# Editing a nanobody against a Spirochaetia Se/S carrier-like protein

A histidine sits on a helix of this target, with several nanobody side chains gathered around its ring. Nearby lie a hydrophobic strand, a cysteine-bearing loop and two arginines. The target is a putative Se/S carrier protein-like domain-containing protein from Spirochaetia, possibly just one domain of it. Every structure and binding change here is a computed prediction, not an observation.

Target: MLFIATFFTHFGAIKFREFAKKQNLECILMPVPRVLSSSCGTCARYKAEHWDIGFSDEALEGVFSLDKGDGYEQLFKAKE

Starting nanobody: QVQLQESGGGSVQAGGSLTLSCAASGYTDNIFVMGWFRQAPGKENEGVAAINLIGGRTTYADSVKGRFTISRDNAKDTVYLRMNSLKPEDTAIYYCASVVYDEDEDYSSMYWGQGTQVTVSS

In silico complex, binder last:
């Protein structure tokens, strides 16, 4: 399944990419899609069996599923 | 494919200032984030400051907020880190980093500079 993670900081995105790569997951950093908003404008698109890959950094802002056409389903939202 | 060259490091006393530069060359059209990381001996690499070249949004580590400022040249191939009120804890090798995204090739990569030493003495 494909997911998009958004972050409060660019550093969180970079850390997430390294964390995903250590698990041999496909993961790229990209500008946040127009239909989503995020604090820093950088997101990670990754492929996994489950959205939660064990990334426990406070920089993780949200996670979205890419299952449904043009829509994004929100699966996780960090509190402020 | 992207080369990053840092400059501006050196030694200063606590309370002093330095400005670091990072010049990008090569295939720079698809860079969308540039930033600075630092590593002190025996410590993990730490993010310091970053700027999103799409829209100009900046991010800072809490430990440097209010003291460091990241900015970019209008040509967007050079970024600067102005470091004020330096502390001995800021002593580290500072690395420039860039993130590339090519939408047409669905490709992303990161590039790092060689690092520049900053030493802050009390």

Numbering is sequential along each chain, not by an antibody scheme, which makes that histidine the target's H10. Each round edits the best nanobody so far, called the reference, and is compared with it.

## Round 1: D104E and Y107K

Problem: Which direction does predicted binding move with D104E and Y107K?

Solution: Nowhere; it stays about flat. Neither CDR3 position keeps in contact with the target before or after, which probably explains the tolerance. The starting design remains the reference.

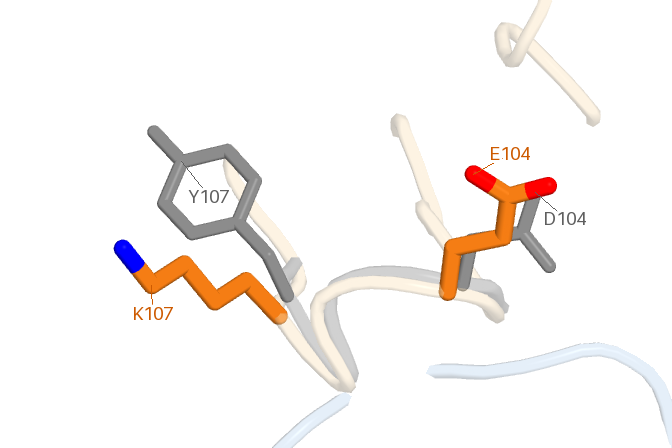
D104E and Y107K, with old side chains gray and new ones orange; target residues, blue in these close-ups, are too distant to appear here. Dashes in these pictures mark polar contacts in a single prediction; the text goes by what most predictions agree on, which may be fewer bonds.

## Round 2: F32Y and Y101M

Problem: Should F32Y and Y101M be carried forward?

Solution: No; they are predicted to undermine binding. In CDR1, Y32 adds hydrogen bonds to the target's T42 and G41 backbone but loses the contact F32 has with target L29. In CDR3, M101 keeps target M30 and P31 but lets go of I28. The new polar contacts may not repay the lost hydrophobic ones.

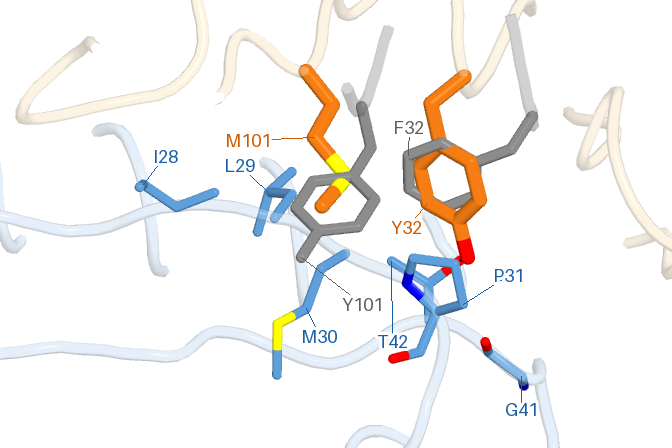
F32Y and Y101M beside target I28–P31, G41 and T42.

## Round 3: V99I and S108N

Problem: Does the variant with V99I and S108N retain, exceed or fall short of the reference's binding?

Solution: It falls short in the prediction. In CDR3, I99 keeps target L29 and reaches I14, while N108 keeps the serine's contacts and adds a hydrogen bond to target R17. Binder N52 slips off target H10, but the contacts offer no clear explanation. Both edits are dropped.

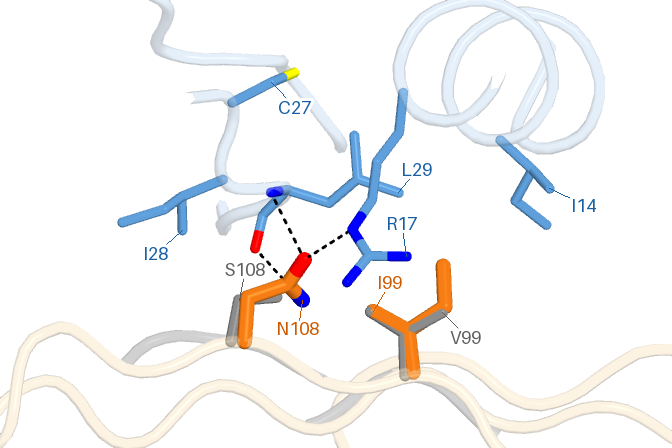
S108N and V99I near target I14, R17, I28 and L29.

## Round 4: T59N and S108V

Problem: T59N with S108V would impair recognition of the target. True?

Solution: True; predicted recognition suffers badly, and no reliable complex emerges. In the reference, CDR2's T59 rests against target T9 and F11, and S108 hydrogen-bonds to the backbone of target L29. Valine has no side-chain group for such a bond, though either edit could be responsible. Neither stays.

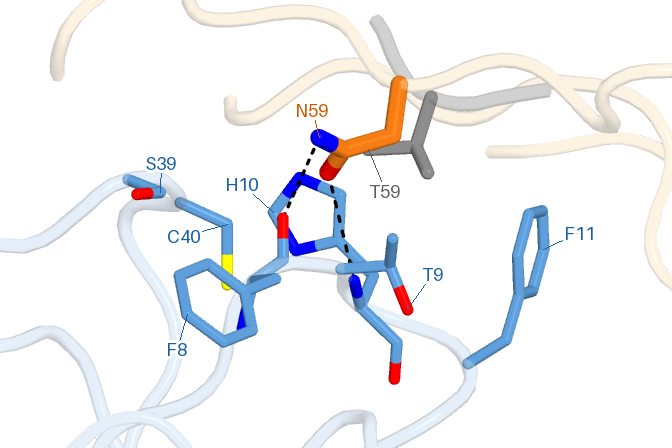
T59N near target T9, H10, F11 and C40.

## Round 5: Y101K and D106S

Problem: Which way do Y101K and D106S move predicted binding?

Solution: Sharply downward, leaving the binding mode uncertain. The pair removes an aromatic ring from target I28, M30 and P31, and also the acid that forms a salt bridge with target R45. Both losses plausibly matter, and the reference stands.

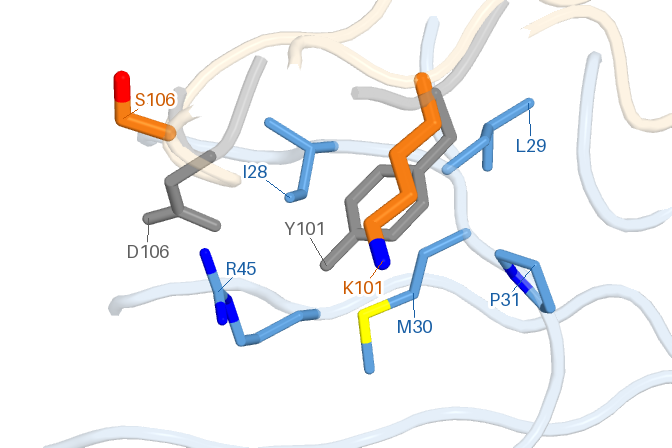
Y101K and D106S near target I28–P31 and R45.

## Round 6: V33A and V99F

Problem: Should V33A and V99F be carried forward?

Solution: Yes; they are predicted to boost binding. In CDR1, A33 only grazes target H10, where valine sat snugly. F99 keeps target L29 and extends to I14, and binder N52 now hydrogen-bonds to H10. Isoleucine also reached I14 in round 3 without a gain, so the ring's shape or the room freed by alanine may count. This becomes the reference.

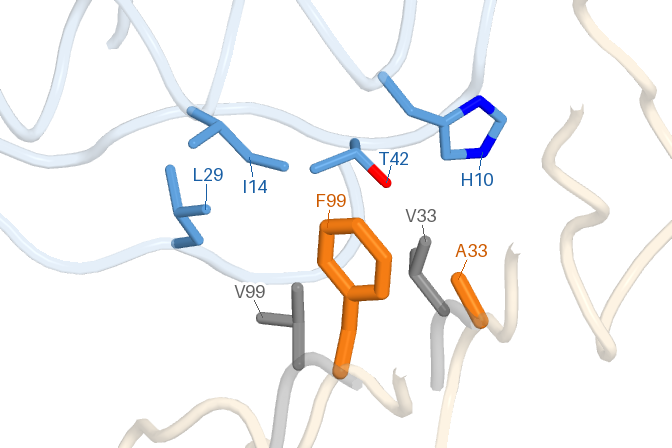
V99F and V33A among target H10, I14, L29 and T42.

## Round 7: G55N and T59Q

Problem: Do G55N and T59Q leave binding above, below or level with the reference?

Solution: About level, the model predicts. In CDR2, N55 brushes target C40 and G41, where glycine made no lasting contact. Q59 keeps target T9 and C40, and hydrogen-bonds to the backbone of H10 rather than its side chain. Binder I54 regains target P31 while binder M110 loses I14, so the changes may cancel. The reference is unchanged.

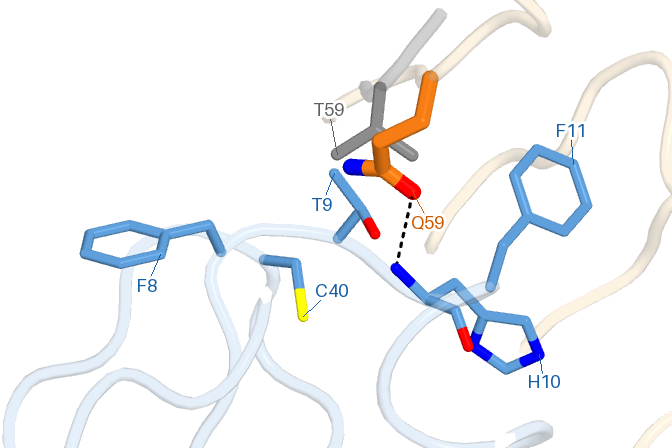
T59Q near target T9, H10, F11 and C40.

## Round 8: G55N and M110D

Problem: G55N with M110D would impair recognition. True?

Solution: Not true; recognition is predicted to improve. In CDR3, D110 trades methionine's contact with target I14 for a salt bridge with target R17. N55 again only skims the target's C40 and G41. Since G55N was part of a neutral pair in round 7, the charge pairing is the likelier cause, though it is not tested alone. Both edits join the reference.

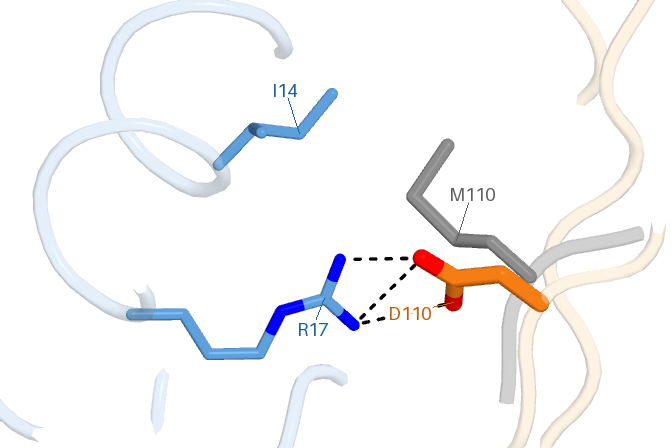
M110D beside target I14 and R17.

## Round 9: A33L and F99H

Problem: Which direction does predicted binding take with A33L and F99H?

Solution: Downward. L33 presses against target H10, while H99 keeps only I14, losing the phenylalanine's contact with H10. Binder N52 also loses its bond to the backbone of target C40. Leucine may crowd the site, and a polar ring may suit it less well. Neither edit is kept.

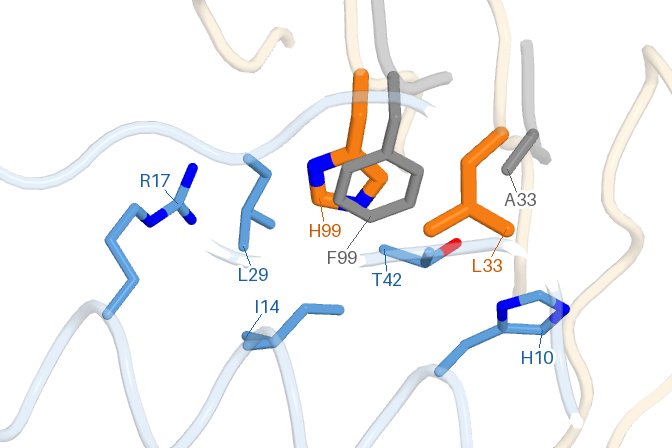
F99H and A33L among target H10, I14, R17 and L29.

## Round 10: F32Y and D110L

Problem: Should F32Y and D110L go into the reference?

Solution: No; binding is expected to weaken. L110 touches target I14 but forfeits the R17 salt bridge. Y32 gains a hydrogen bond to the backbone of target M30 and again loses L29, while binder N52 loses its bonds to the target's C40 and G41 backbone. Either edit could carry the cost.

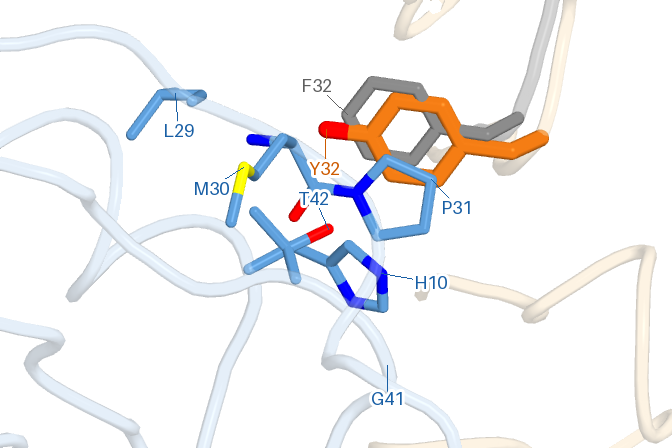
F32Y near target L29–P31, G41 and T42.

## Round 11: Y101A and S108G

Problem: Does the variant with Y101A and S108G retain, exceed or fall short of the reference's binding?

Solution: It is predicted to fall short. A101 reaches only M30 of the tyrosine's target partners, and G108 loses the hydrogen bond to target L29 and hardly meets I28. Trimming both side chains probably loosens CDR3's hold on the strand. The reference stays.

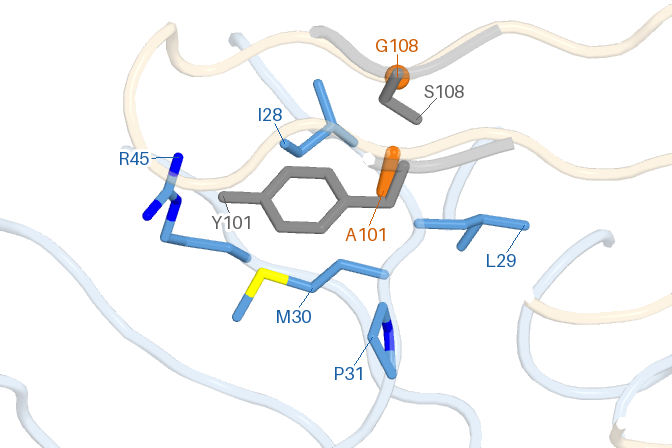
Y101A and S108G along target I28–P31.

## Round 12: R57W and Y101D

Problem: R57W with Y101D would impair recognition. True?

Solution: True, and the predicted loss is large. In CDR2, W57 lies against target S39 and C40 but gives up arginine's hydrogen bonds to the S38 and S39 backbone. D101 sets a charge against hydrophobic target M30 and P31, probably a poor match, and both it and binder S108 lose target I28. Both edits are discarded.

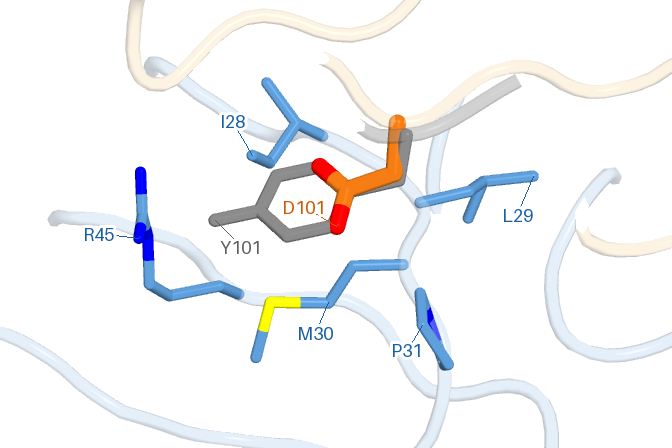
Y101D near target I28–P31 and R45.

## Round 13: T59Q and S108D

Problem: Which way does predicted binding move with T59Q and S108D?

Solution: Upward. D108 keeps the serine's contact with target I28 and its bond to the L29 backbone, and adds a salt bridge with target R17. Q59 keeps target T9, adds C40 and bonds to the H10 backbone. T59Q was in a neutral pair earlier, and N108 in a losing one, so the negative charge may be what helps. This is the new reference.

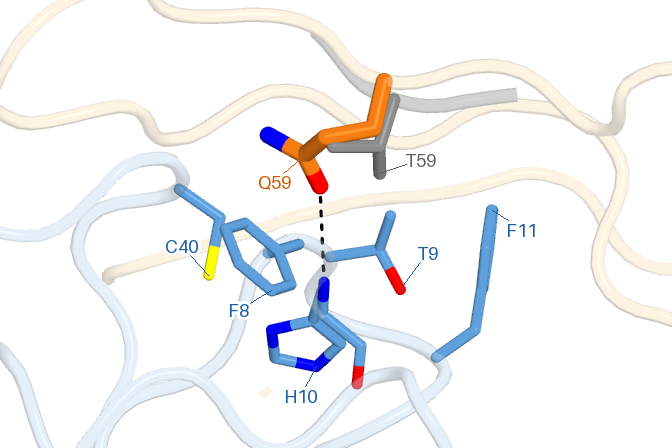
T59Q beside target T9, H10, F11 and C40.

## Round 14: F99H and D108S

Problem: Should F99H and D108S be carried forward?

Solution: No; they lower predicted binding. H99 keeps target H10 and I14 and even hydrogen-bonds to H10. S108 holds the target strand but cannot form the R17 salt bridge, and binder F32 loses target H10. The new hydrogen bond apparently does not make up the difference.

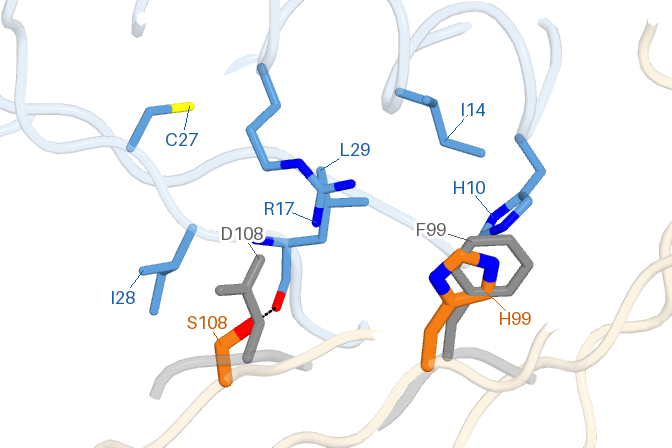
D108S and F99H near target H10, I14, R17, I28 and L29.

## Round 15: Q59L and D108W

Problem: Do Q59L and D108W leave binding above, below or level with the reference?

Solution: Far below in the prediction, with no trustworthy placement on the target. Leucine cannot supply glutamine's bond to the target's H10 backbone, and bulky tryptophan removes the acid facing target R17. Lost polar contacts or crowding could be the cause. Neither edit stays.

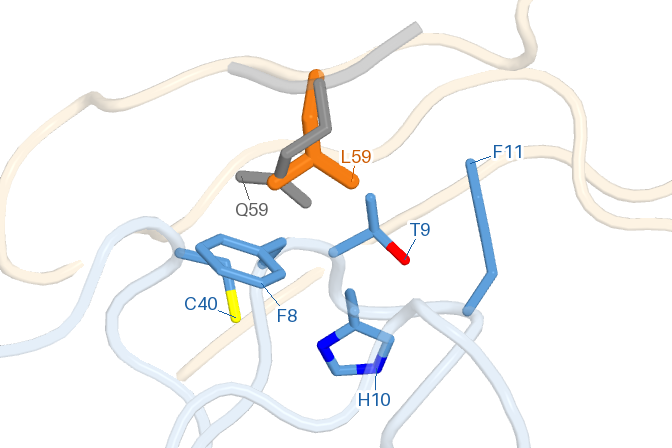
Q59L near target T9, H10, F11 and C40.

## Round 16: Q59T and F99V

Problem: Q59T with F99V would impair recognition. True?

Solution: True; predicted recognition drops steeply with these starting residues restored. T59 keeps target T9 and C40 but loses the H10 backbone bond. V99 leaves target I14 and only grazes H10 and L29. With the small A33 retained, valine may leave a gap. The reference holds.

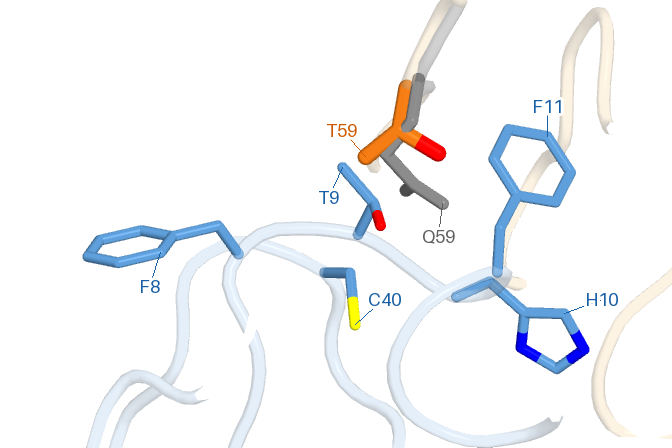
Q59T beside target T9, H10, F11 and C40.

## Round 17: A33G and F99I

Problem: Which direction does predicted binding move with A33G and F99I?

Solution: Far downward. G33 gives up alanine's light touch on target H10, and I99 meets target L29 instead of H10 and I14. Binder F32 loses H10 too. The space beside the helix is probably underfilled, and glycine may loosen CDR1. Both edits are rejected.

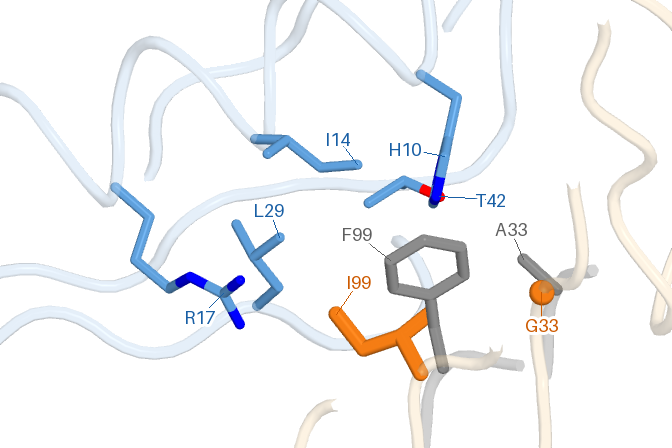
F99I and A33G among target H10, I14, L29 and T42.

## What this target wants

The best design is the one from round 13, carrying V33A, G55N, T59Q, V99F, S108D and M110D. Its modelled interface is confident, and it is predicted to bind far better than the start.

Final nanobody: QVQLQESGGGSVQAGGSLTLSCAASGYTDNIFAMGWFRQAPGKENEGVAAINLINGRTQYADSVKGRFTISRDNAKDTVYLRMNSLKPEDTAIYYCASFVYDEDEDYDSDYWGQGTQVTVSS

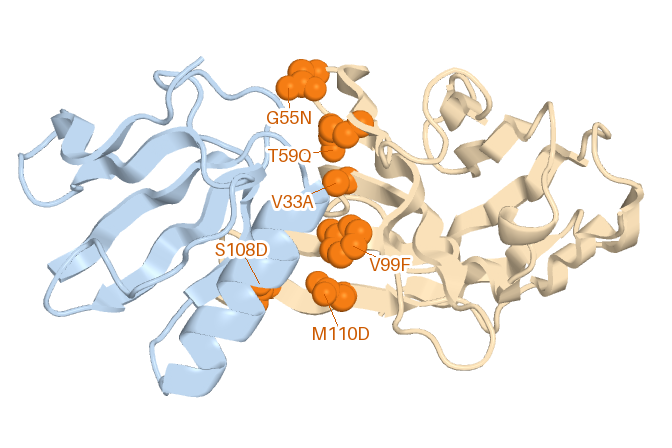
The final complex, with the target pale blue, the binder pale orange and side chains that differ from the start as orange spheres.

Because edits come in pairs, each position's preference is an inference. The predictions favor aromatic binder residues on the hydrophobic surfaces: F32 and Y101 over the target's I28–P31 stretch, and F99, paired with a small A33, against target H10 and I14. The binder's framework F37, never edited, covers target F11 and I14.

They also favor acids facing the arginines, with binder D108 and D110 at target R17 and binder D106 at target R45. Polar side chains suit the target's exposed backbone, which binder N52, R57, Q59 and D108 all hydrogen-bond to.

The predictions argue against replacing Y101, adding a hydroxyl to F32, exchanging F99 for histidine or a branched aliphatic residue, and putting hydrophobic side chains at binder positions 108 or 110. An extra hydrogen bond is no guarantee of better predicted binding, especially when it comes with the loss of a hydrophobic contact or a salt bridge.